# Editing a minibinder against a SpoIIAA-like protein

The target was a SpoIIAA-like protein from Pontibacter.

Target sequence: MLIENNFIRLEYDPTKDILYFQWPDFYEYAVPELRYILKNVTDTIKSYDIKYLIIDARSSVIALSDTEYADVTTEFSKDIASTRLIKSARIIGDVTAREQQVQAIRAKAGMTLETRSFHLPEEAVAWFQSDKA

Starting binder, a 78-residue minibinder: MKELLKEIKEFLKEISKIPKERLEMHWKAAFEIIEEGGPLENLLKHLQKIWEILDEKEGEYKDRLEKIIEKLKEEIAQ

Computed backbone of the complex, before any changes:
Amino acid sequence: MLIENNFIRLEYDPTKDILYFQWPDFYEYAVPELRYILKNVTDTIKSYDIKYLIIDARSSVIALSDTEYADVTTEFSKDIASTRLIKSARIIGDVTAREQQVQAIRAKAGMTLETRSFHLPEEAVAWFQSDKA
Amino acid sequence: MKELLKEIKEFLKEISKIPKERLEMHWKAAFEIIEEGGPLENLLKHLQKIWEILDEKEGEYKDRLEKIIEKLKEEIAQ
Repeated sequence: MLIENNFIRLEYDPTKDILYFQWPDFYEYAVPELRYILKNVTDTIKSYDIKYLIIDARSSVIALSDTEYADVTTEFSKDIASTRLIKSARIIGDVTAREQQVQAIRAKAGMTLETRSFHLPEEAVAWFQSDKA
Repeated sequence: MKELLKEIKEFLKEISKIPKERLEMHWKAAFEIIEEGGPLENLLKHLQKIWEILDEKEGEYKDRLEKIIEKLKEEIAQ
């Protein structure tokens, strides 16, 4: 199912209960746009009572300072803690300083939500489906 | 089970005529789960969300949906 607005395209698979979110590969985000996008993701998770999230960051370009990125990421982590999300996966190309920063923030936050990074969406789906194995 | 899924599809067709955006998200998801043979637990959660969204003006739909939800819970428990 396609969920769309001016900034973002979300795909929801009800049979697997997966929300897929892909960052545009040519877009620089200011903090207000990034917050709006992440709030929209959070609101969708709540509206559909979604258990699994994929964030595809393979092509994303984010022009934020380390402080700004940490603030936005912490806010998002707090927001998704109020949902019934079980697992969240990031799809990454290369391990970057930003990915290491995200991992450190998540580890420090002590989240009950399980998070992992993969290189391919199929790996994330297999990880979600292992809950039934 | 085929009879219950057919009953649910017929119910979803009727509520699809109600112009509530939040409702549309859930009946479309429920339709897809039925058509793709998805987990009944996922179907149940969307039906429960529809029940929460329907108000007293749609009370006959709420009553029918409660019975459908009860039947579906029994099927899941087996």

All structures and binding outcomes here were estimated by computation, and none was measured.

## Step 1: E32I and H46Y

Binder Glu32, in helix 2, lay against target Pro14, close to the like charge of Asp13. Binder His46, in helix 3, hydrogen-bonded to target Tyr12 and packed against Tyr12 and Tyr48.

With E32I and H46Y, the binder's predicted hold on the target loosened, and the starting design remained the incumbent, the best so far. The variant had no reliable pose from which to read contacts. The larger tyrosine may have been unable to reproduce the histidine's hydrogen bond, but either edit could have been responsible.

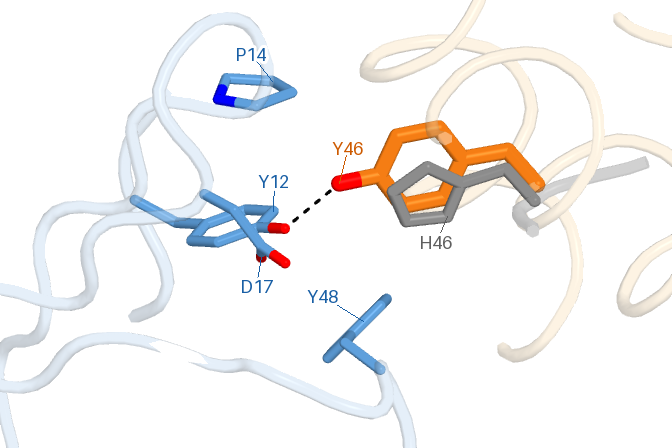
H46Y near target Tyr12, Pro14, Asp17 and Tyr48, with the old side chain gray, the new one orange and target residues blue. Dashes in these pictures mark polar contacts in a single prediction; the text goes by what most predictions agree on, which may be fewer bonds.

## Step 2: E32R and N42R

Binder Glu32 sat by target Asp13 and Pro14, while Asn42, in helix 3, hydrogen-bonded to the target backbone at Pro14 and Thr15.

The thing to know about this pair is that it greatly weakened the predicted interaction, so it was dropped. No dependable pose emerged. Arginine at 32 might have complemented Asp13, but arginine at 42 would have brought a positive charge near target Lys16 and Lys51, one possible cause of the loss.

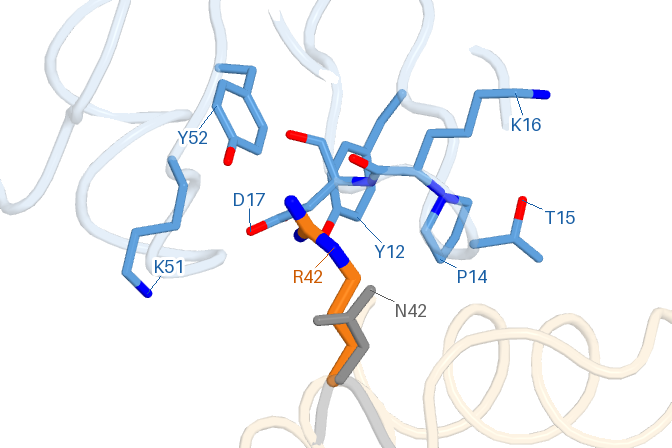
N42R, with the variant laid onto the earlier design's pose, among target residues including Thr15, Lys16, Asp17 and Lys51.

## Step 3: E32Q and P39E

Binder Glu32 still carried its negative charge beside target Asp13. Pro39, in the loop between binder helices 2 and 3, rested on target Thr15.

For the complex, E32Q with P39E was predicted to enhance affinity, and the variant became the incumbent. Gln32 kept the Pro14 contact without the like-charge pairing. Glu39 formed a backbone-to-backbone hydrogen bond with Thr15 and packed against target Lys132. Proline has no backbone NH, so replacing it can open up such a bond. Both edits made chemical sense, though their shares of the gain could not be separated.

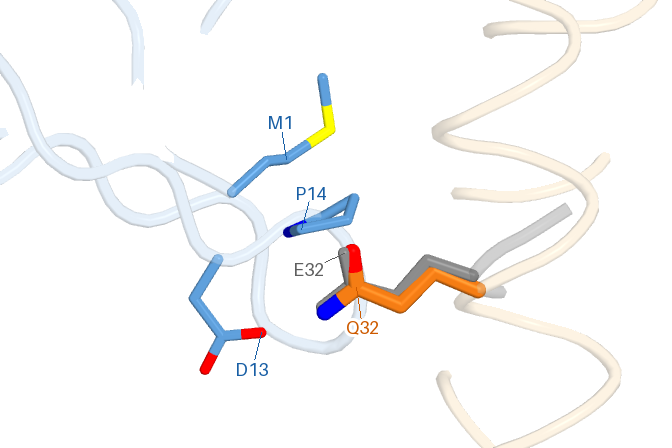
E32Q beside target Met1, Asp13 and Pro14.

## Step 4: M25W

Binder Met25, in helix 2, leaned on target Tyr48.

With M25W, the modelled hold loosened, and methionine stayed. Trp25 reached target Met1, Ile3 and Tyr12 as well as Tyr48, and binder Ala29 picked up a contact with Met1. These contacts did not explain the decline, a reminder that touching more of the target need not mean fitting it better.

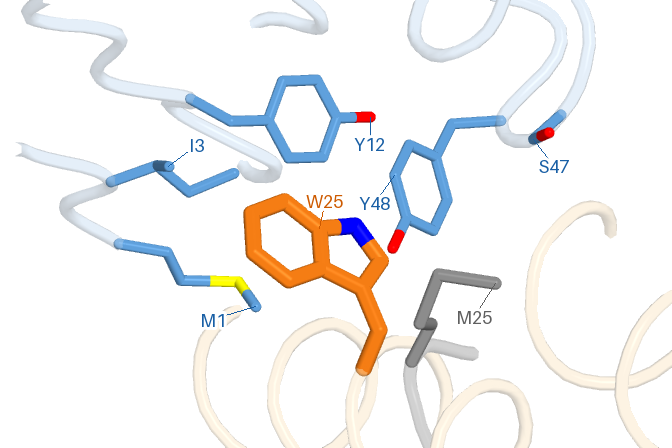
M25W with target Met1, Ile3, Tyr12, Ser47 and Tyr48.

## Step 5: A29L and E36M

Both positions lay in binder helix 2, where Ala29 touched target Pro14 and Glu36 touched Thr15.

This pair sharply weakened the computed interaction and was discarded. The complex could not be placed with confidence. Leucine may have been too large for the space against Pro14, although the methionine could also have contributed.

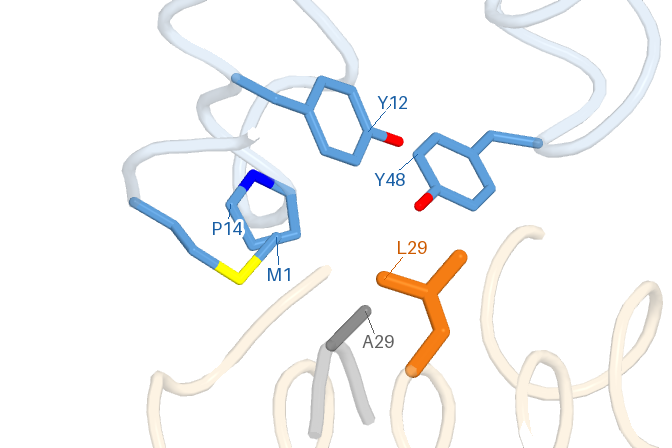
A29L with target Met1, Tyr12, Pro14 and Tyr48.

## Step 6: M25A and E36A

Binder Met25 covered target Tyr48, and Glu36 lay against target Thr15.

The double alanine variant was predicted to reduce affinity greatly, and the incumbent stood. Its pose was uncertain. Alanine probably lacked the reach to maintain these contacts along helix 2, but the step did not show which truncation mattered more.

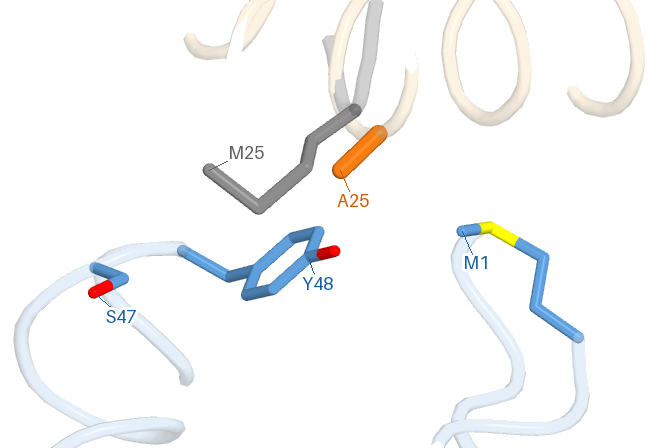
M25A near target Met1, Ser47 and Tyr48.

## Step 7: H46L

In the incumbent, binder His46 both packed against target Tyr12 and hydrogen-bonded to it.

With H46L, the predicted hold slackened, and histidine was retained. There was no trustworthy pose to inspect. Leucine can pack on a ring but its side chain cannot hydrogen-bond. Together with the tyrosine in step 1, this suggested that the site favored a compact polar ring.

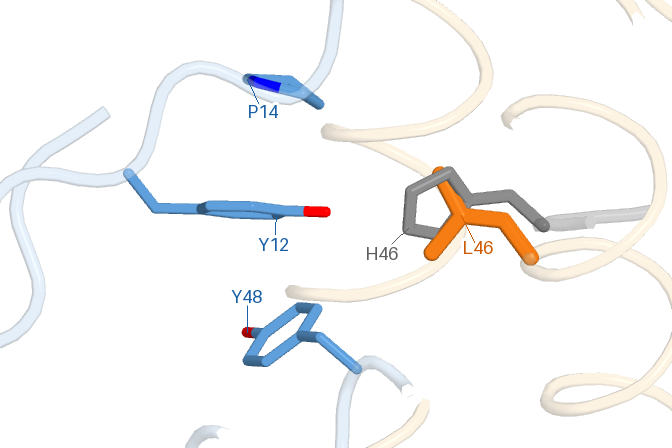
H46L near target Tyr12, Pro14 and Tyr48.

## Step 8: K45E

Binder Lys45, in helix 3, formed a salt bridge with target Asp17, hydrogen-bonded to the backbone of Tyr48 and Asp49, and packed against Asp49.

The thing to know about K45E is that it severely weakened the modelled interaction, so it was rejected. No firm pose was obtained. Lysine's ammonium group suits a cluster of carboxylate and backbone oxygens. Glutamate could not donate those hydrogen bonds and was probably repelled as well.

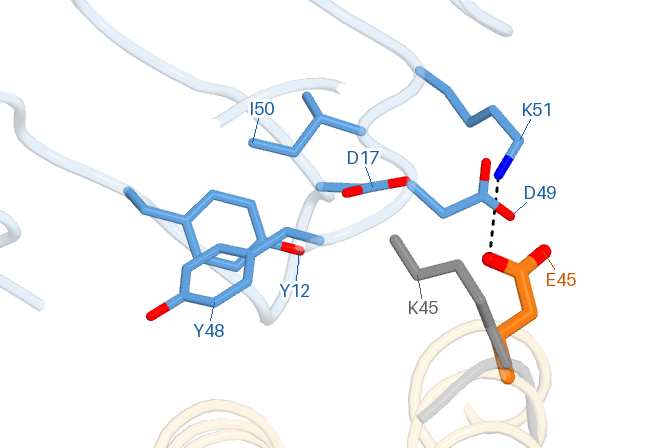
K45E among target residues including Asp17, Tyr48, Asp49 and Lys51.

## Step 9: H26V and N42E

Binder His26, in helix 2, only grazed target Ser47 and Tyr48 in this incumbent, though it had bonded to the Ser47 backbone at the start. Binder Asn42 hydrogen-bonded to the backbone of target Thr15.

This variant was computed to reduce affinity steeply and was set aside. Its placement on the target was unresolved. Valine offered no polar group to Ser47, and glutamate would have put a negative charge near target Asp17. Either might have hurt.

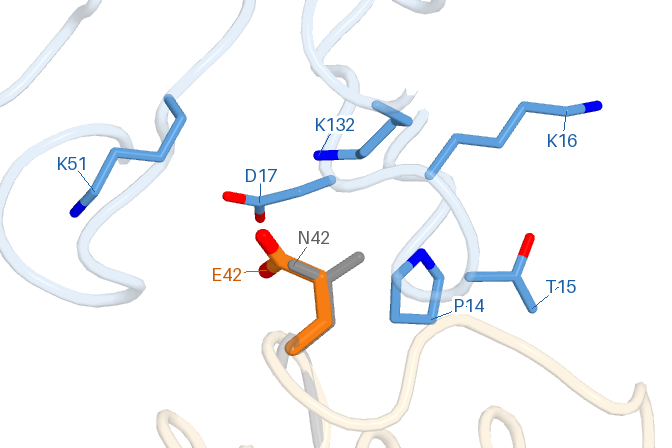
N42E, with the variant laid onto the earlier design's pose, near target residues including Thr15, Lys16 and Asp17.

## Step 10: A29G and K45T

Binder Ala29 rested on target Pro14, and Lys45 linked target Asp17 to the backbone of Tyr48 and Asp49.

With A29G and K45T, the expected hold became far looser, and neither edit was kept. The model gave no convincing pose. Threonine was presumably too short, and lacked the charge, to replace lysine. Glycine also removed a packing methyl group and tends to destabilize helices, so the cause remained ambiguous.

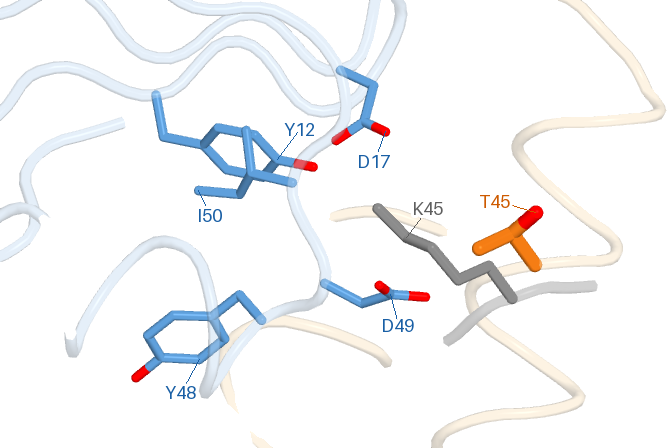
K45T near target Tyr12, Asp17, Tyr48, Asp49 and Ile50.

## Step 11: M25Q and E39N

Binder Met25 packed against target Tyr48. Binder Glu39 bonded through its backbone to target Thr15 and touched Lys132.

This pair left the predicted interaction about as it was, so the incumbent stayed. Gln25 kept the Tyr48 contact and hydrogen-bonded to both the side chain and backbone of Ser47. Asn39 preserved the backbone bond but lost Lys132. Both edits may have been tolerated, or a gain may have cancelled a loss.

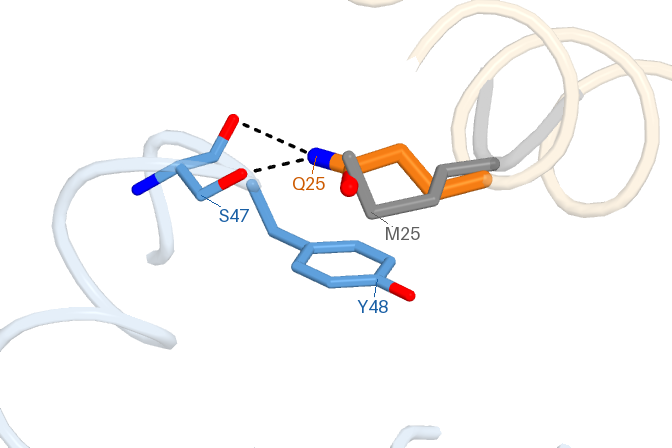
M25Q beside target Ser47 and Tyr48.

## Step 12: N42F

Binder Asn42 met the target through a hydrogen bond to the Thr15 backbone.

For the complex, N42F was predicted to be an affinity-enhancing change, and it entered the incumbent. Phe42 gave up the hydrogen bond and lay across target Thr15, Lys16 and Asp17. Even a polar loop offers carbon atoms and flat peptide groups for a ring to cover. That broad, uncharged packing probably outweighed the lost bond, and it was something the arginine and glutamate tried earlier were less suited to provide.

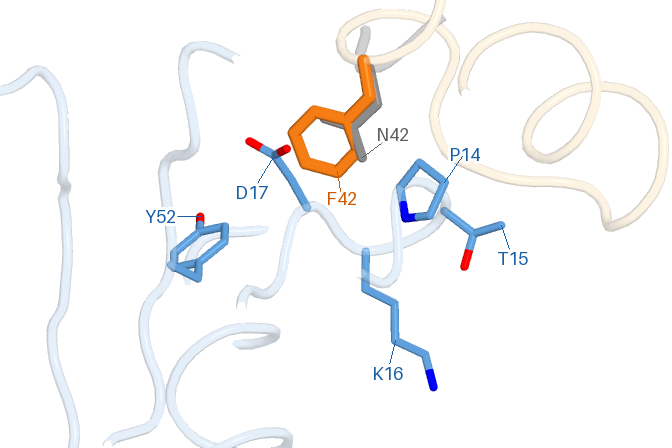
N42F with target Pro14, Thr15, Lys16, Asp17 and Tyr52.

## Step 13: I34L and K49H

Binder Ile34, in helix 2, had no lasting contact with the target. Binder Lys49, in helix 3, packed against target Asp49.

With I34L and K49H, the modelled hold tightened, and both edits were carried forward. His49 kept the packing and added a hydrogen bond to Asp49, while Leu34 stayed off the interface. The new bond was the visible explanation, but leucine might have helped by adjusting the binder's own fold.

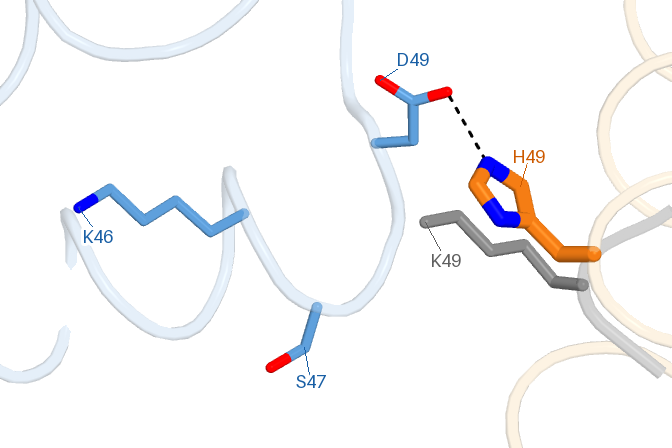
K49H near target Lys46, Ser47 and Asp49.

## Step 14: A29L

Binder Ala29 presented its methyl group to target Pro14.

The thing to know about A29L on its own is that it greatly weakened the predicted interaction, so alanine remained. Leu29 touched target Tyr12, Pro14 and Tyr48, but the binder's histidines lost contacts. His26 no longer bonded to the Ser47 backbone or packed on Tyr48, and His46 lost its bond to Tyr12. The leucine seemed to act as a wedge, which could also account for step 5.

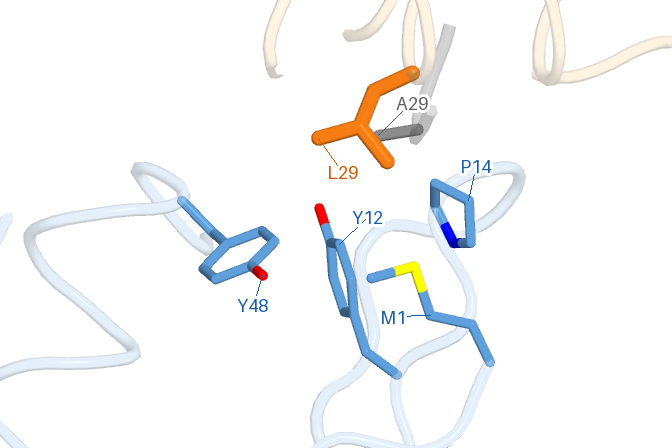
A29L among target Met1, Tyr12, Pro14 and Tyr48.

## Step 15: E39S and H49K

Binder Glu39 held the backbone bond to target Thr15 and lay against Lys132. Binder His49 packed on and hydrogen-bonded to target Asp49.

This variant was predicted to reduce affinity by a wide margin and was not adopted. Ser39 merely brushed Thr15, and Lys49 made only glancing contact with target Lys46 and Ser47. Losing attachments at both positions probably explained the fall. Serine has a backbone NH too, so simply avoiding proline did not guarantee the Thr15 bond.

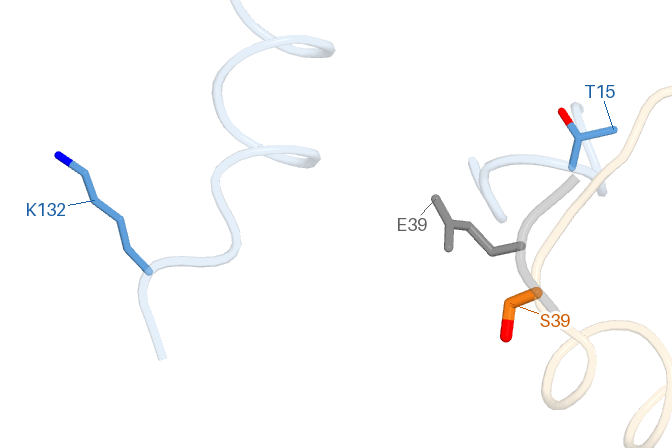
E39S near target Thr15 and Lys132.

## Step 16: A29L and E41D

Binder Ala29 sat against target Pro14, whereas Glu41, in helix 3, made no consistent target contact.

With A29L and E41D, the computed hold loosened drastically, and the incumbent was kept. Asp41 formed a salt bridge with target Lys132, and Leu29 reached Met1, Tyr12, Pro14 and Tyr48. However, binder His26 again lost Ser47 and Tyr48, and Met25 lost its packing on Ser47. The resemblance to step 14 pointed to crowding by leucine, which the salt bridge did not offset.

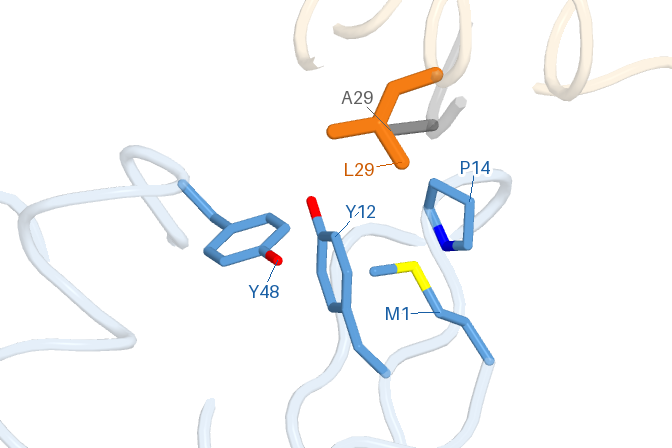
A29L alongside target Met1, Tyr12, Pro14 and Tyr48.

## Step 17: K45V

Binder Lys45 retained its salt bridge to target Asp17, its bonds to the Tyr48 and Asp49 backbone, and its packing on Asp49, although it lay near the like charge of target Lys51.

K45V markedly weakened the predicted interaction and was dropped. Val45 kept only the Asp49 packing, while binder Phe42 gained a contact with target Lys132. As with glutamate and threonine, the lysine's polar network could not be reproduced, and it was apparently worth much more than any relief from repulsion by Lys51.

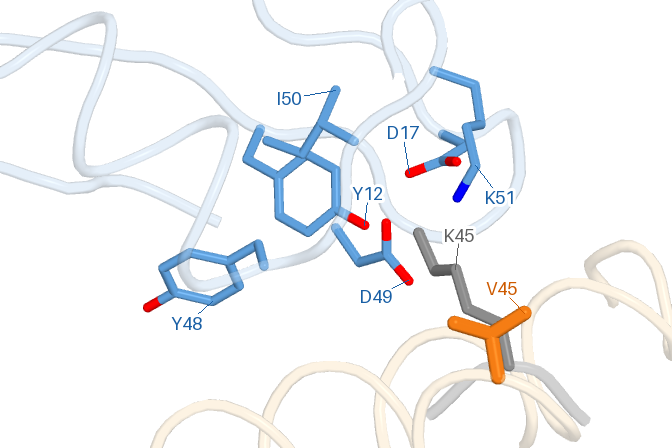
K45V among target residues including Asp17, Tyr48, Asp49 and Lys51.

## Step 18: E36H and E41D

Binder Glu36 packed on target Thr15, near the like charge of Asp13. Binder Glu41 had no stable partner on the target.

For the complex, this pair was predicted to be roughly affinity-neutral, and the incumbent stood. His36 shed the negative charge but scarcely reached Thr15, and Asp41 formed no persistent contact. Binder Gln32 gained target Met1, while His46 lost its packing on Tyr12. These small exchanges may have balanced out.

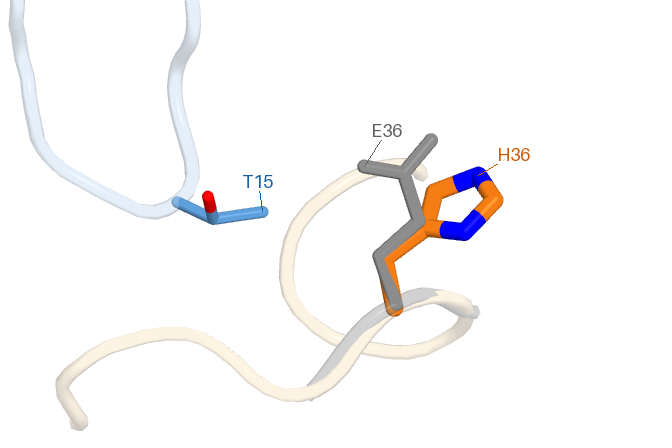
E36H beside target Thr15.

## The resulting design

The best design came from step 13 and carried E32Q, I34L, P39E, N42F and K49H. It was predicted to bind far better than the starting design, with a confidently modelled interface.

Final sequence: MKELLKEIKEFLKEISKIPKERLEMHWKAAFQILEEGGELEFLLKHLQHIWEILDEKEGEYKDRLEKIIEKLKEEIAQ

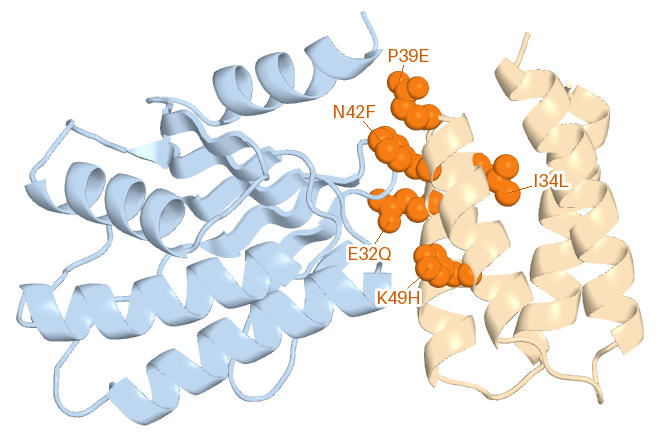
The whole final complex, with the target pale blue, the binder pale orange and side chains that differ from the start as orange spheres.

## What this target wants from a binder

In helix 3, the predictions most clearly favored Lys45, whose long, positive side chain reached target Asp17 and the backbone of Tyr48 and Asp49. They also favored an aromatic ring at binder position 42, covering target Thr15, Lys16, Asp17 and Tyr52, and His46 bonded to Tyr12. His49, bonded to target Asp49, was supported only by paired edits.

In helix 2, the predictions favored a small alanine at 29 against target Pro14, apparently leaving room for His26 to meet Ser47 and Tyr48. Position 25 suited a flexible, medium-sized side chain on Tyr48, either methionine or possibly glutamine. Gln32 and Ile33 completed the packing on Pro14, and Glu36 touched Thr15. Neutral Gln32 near target Asp13 was favored as a pair with loop residue Glu39, which bonded to the Thr15 backbone and touched Lys132.

The predictions argued against bulk at 29, tryptophan at 25, leucine at 46 and losing the lysine at 45. Less certainly, they disfavored charged residues at 42. Added contacts did not pay when they came at the cost of the hydrogen bonds already linking the binder to the target.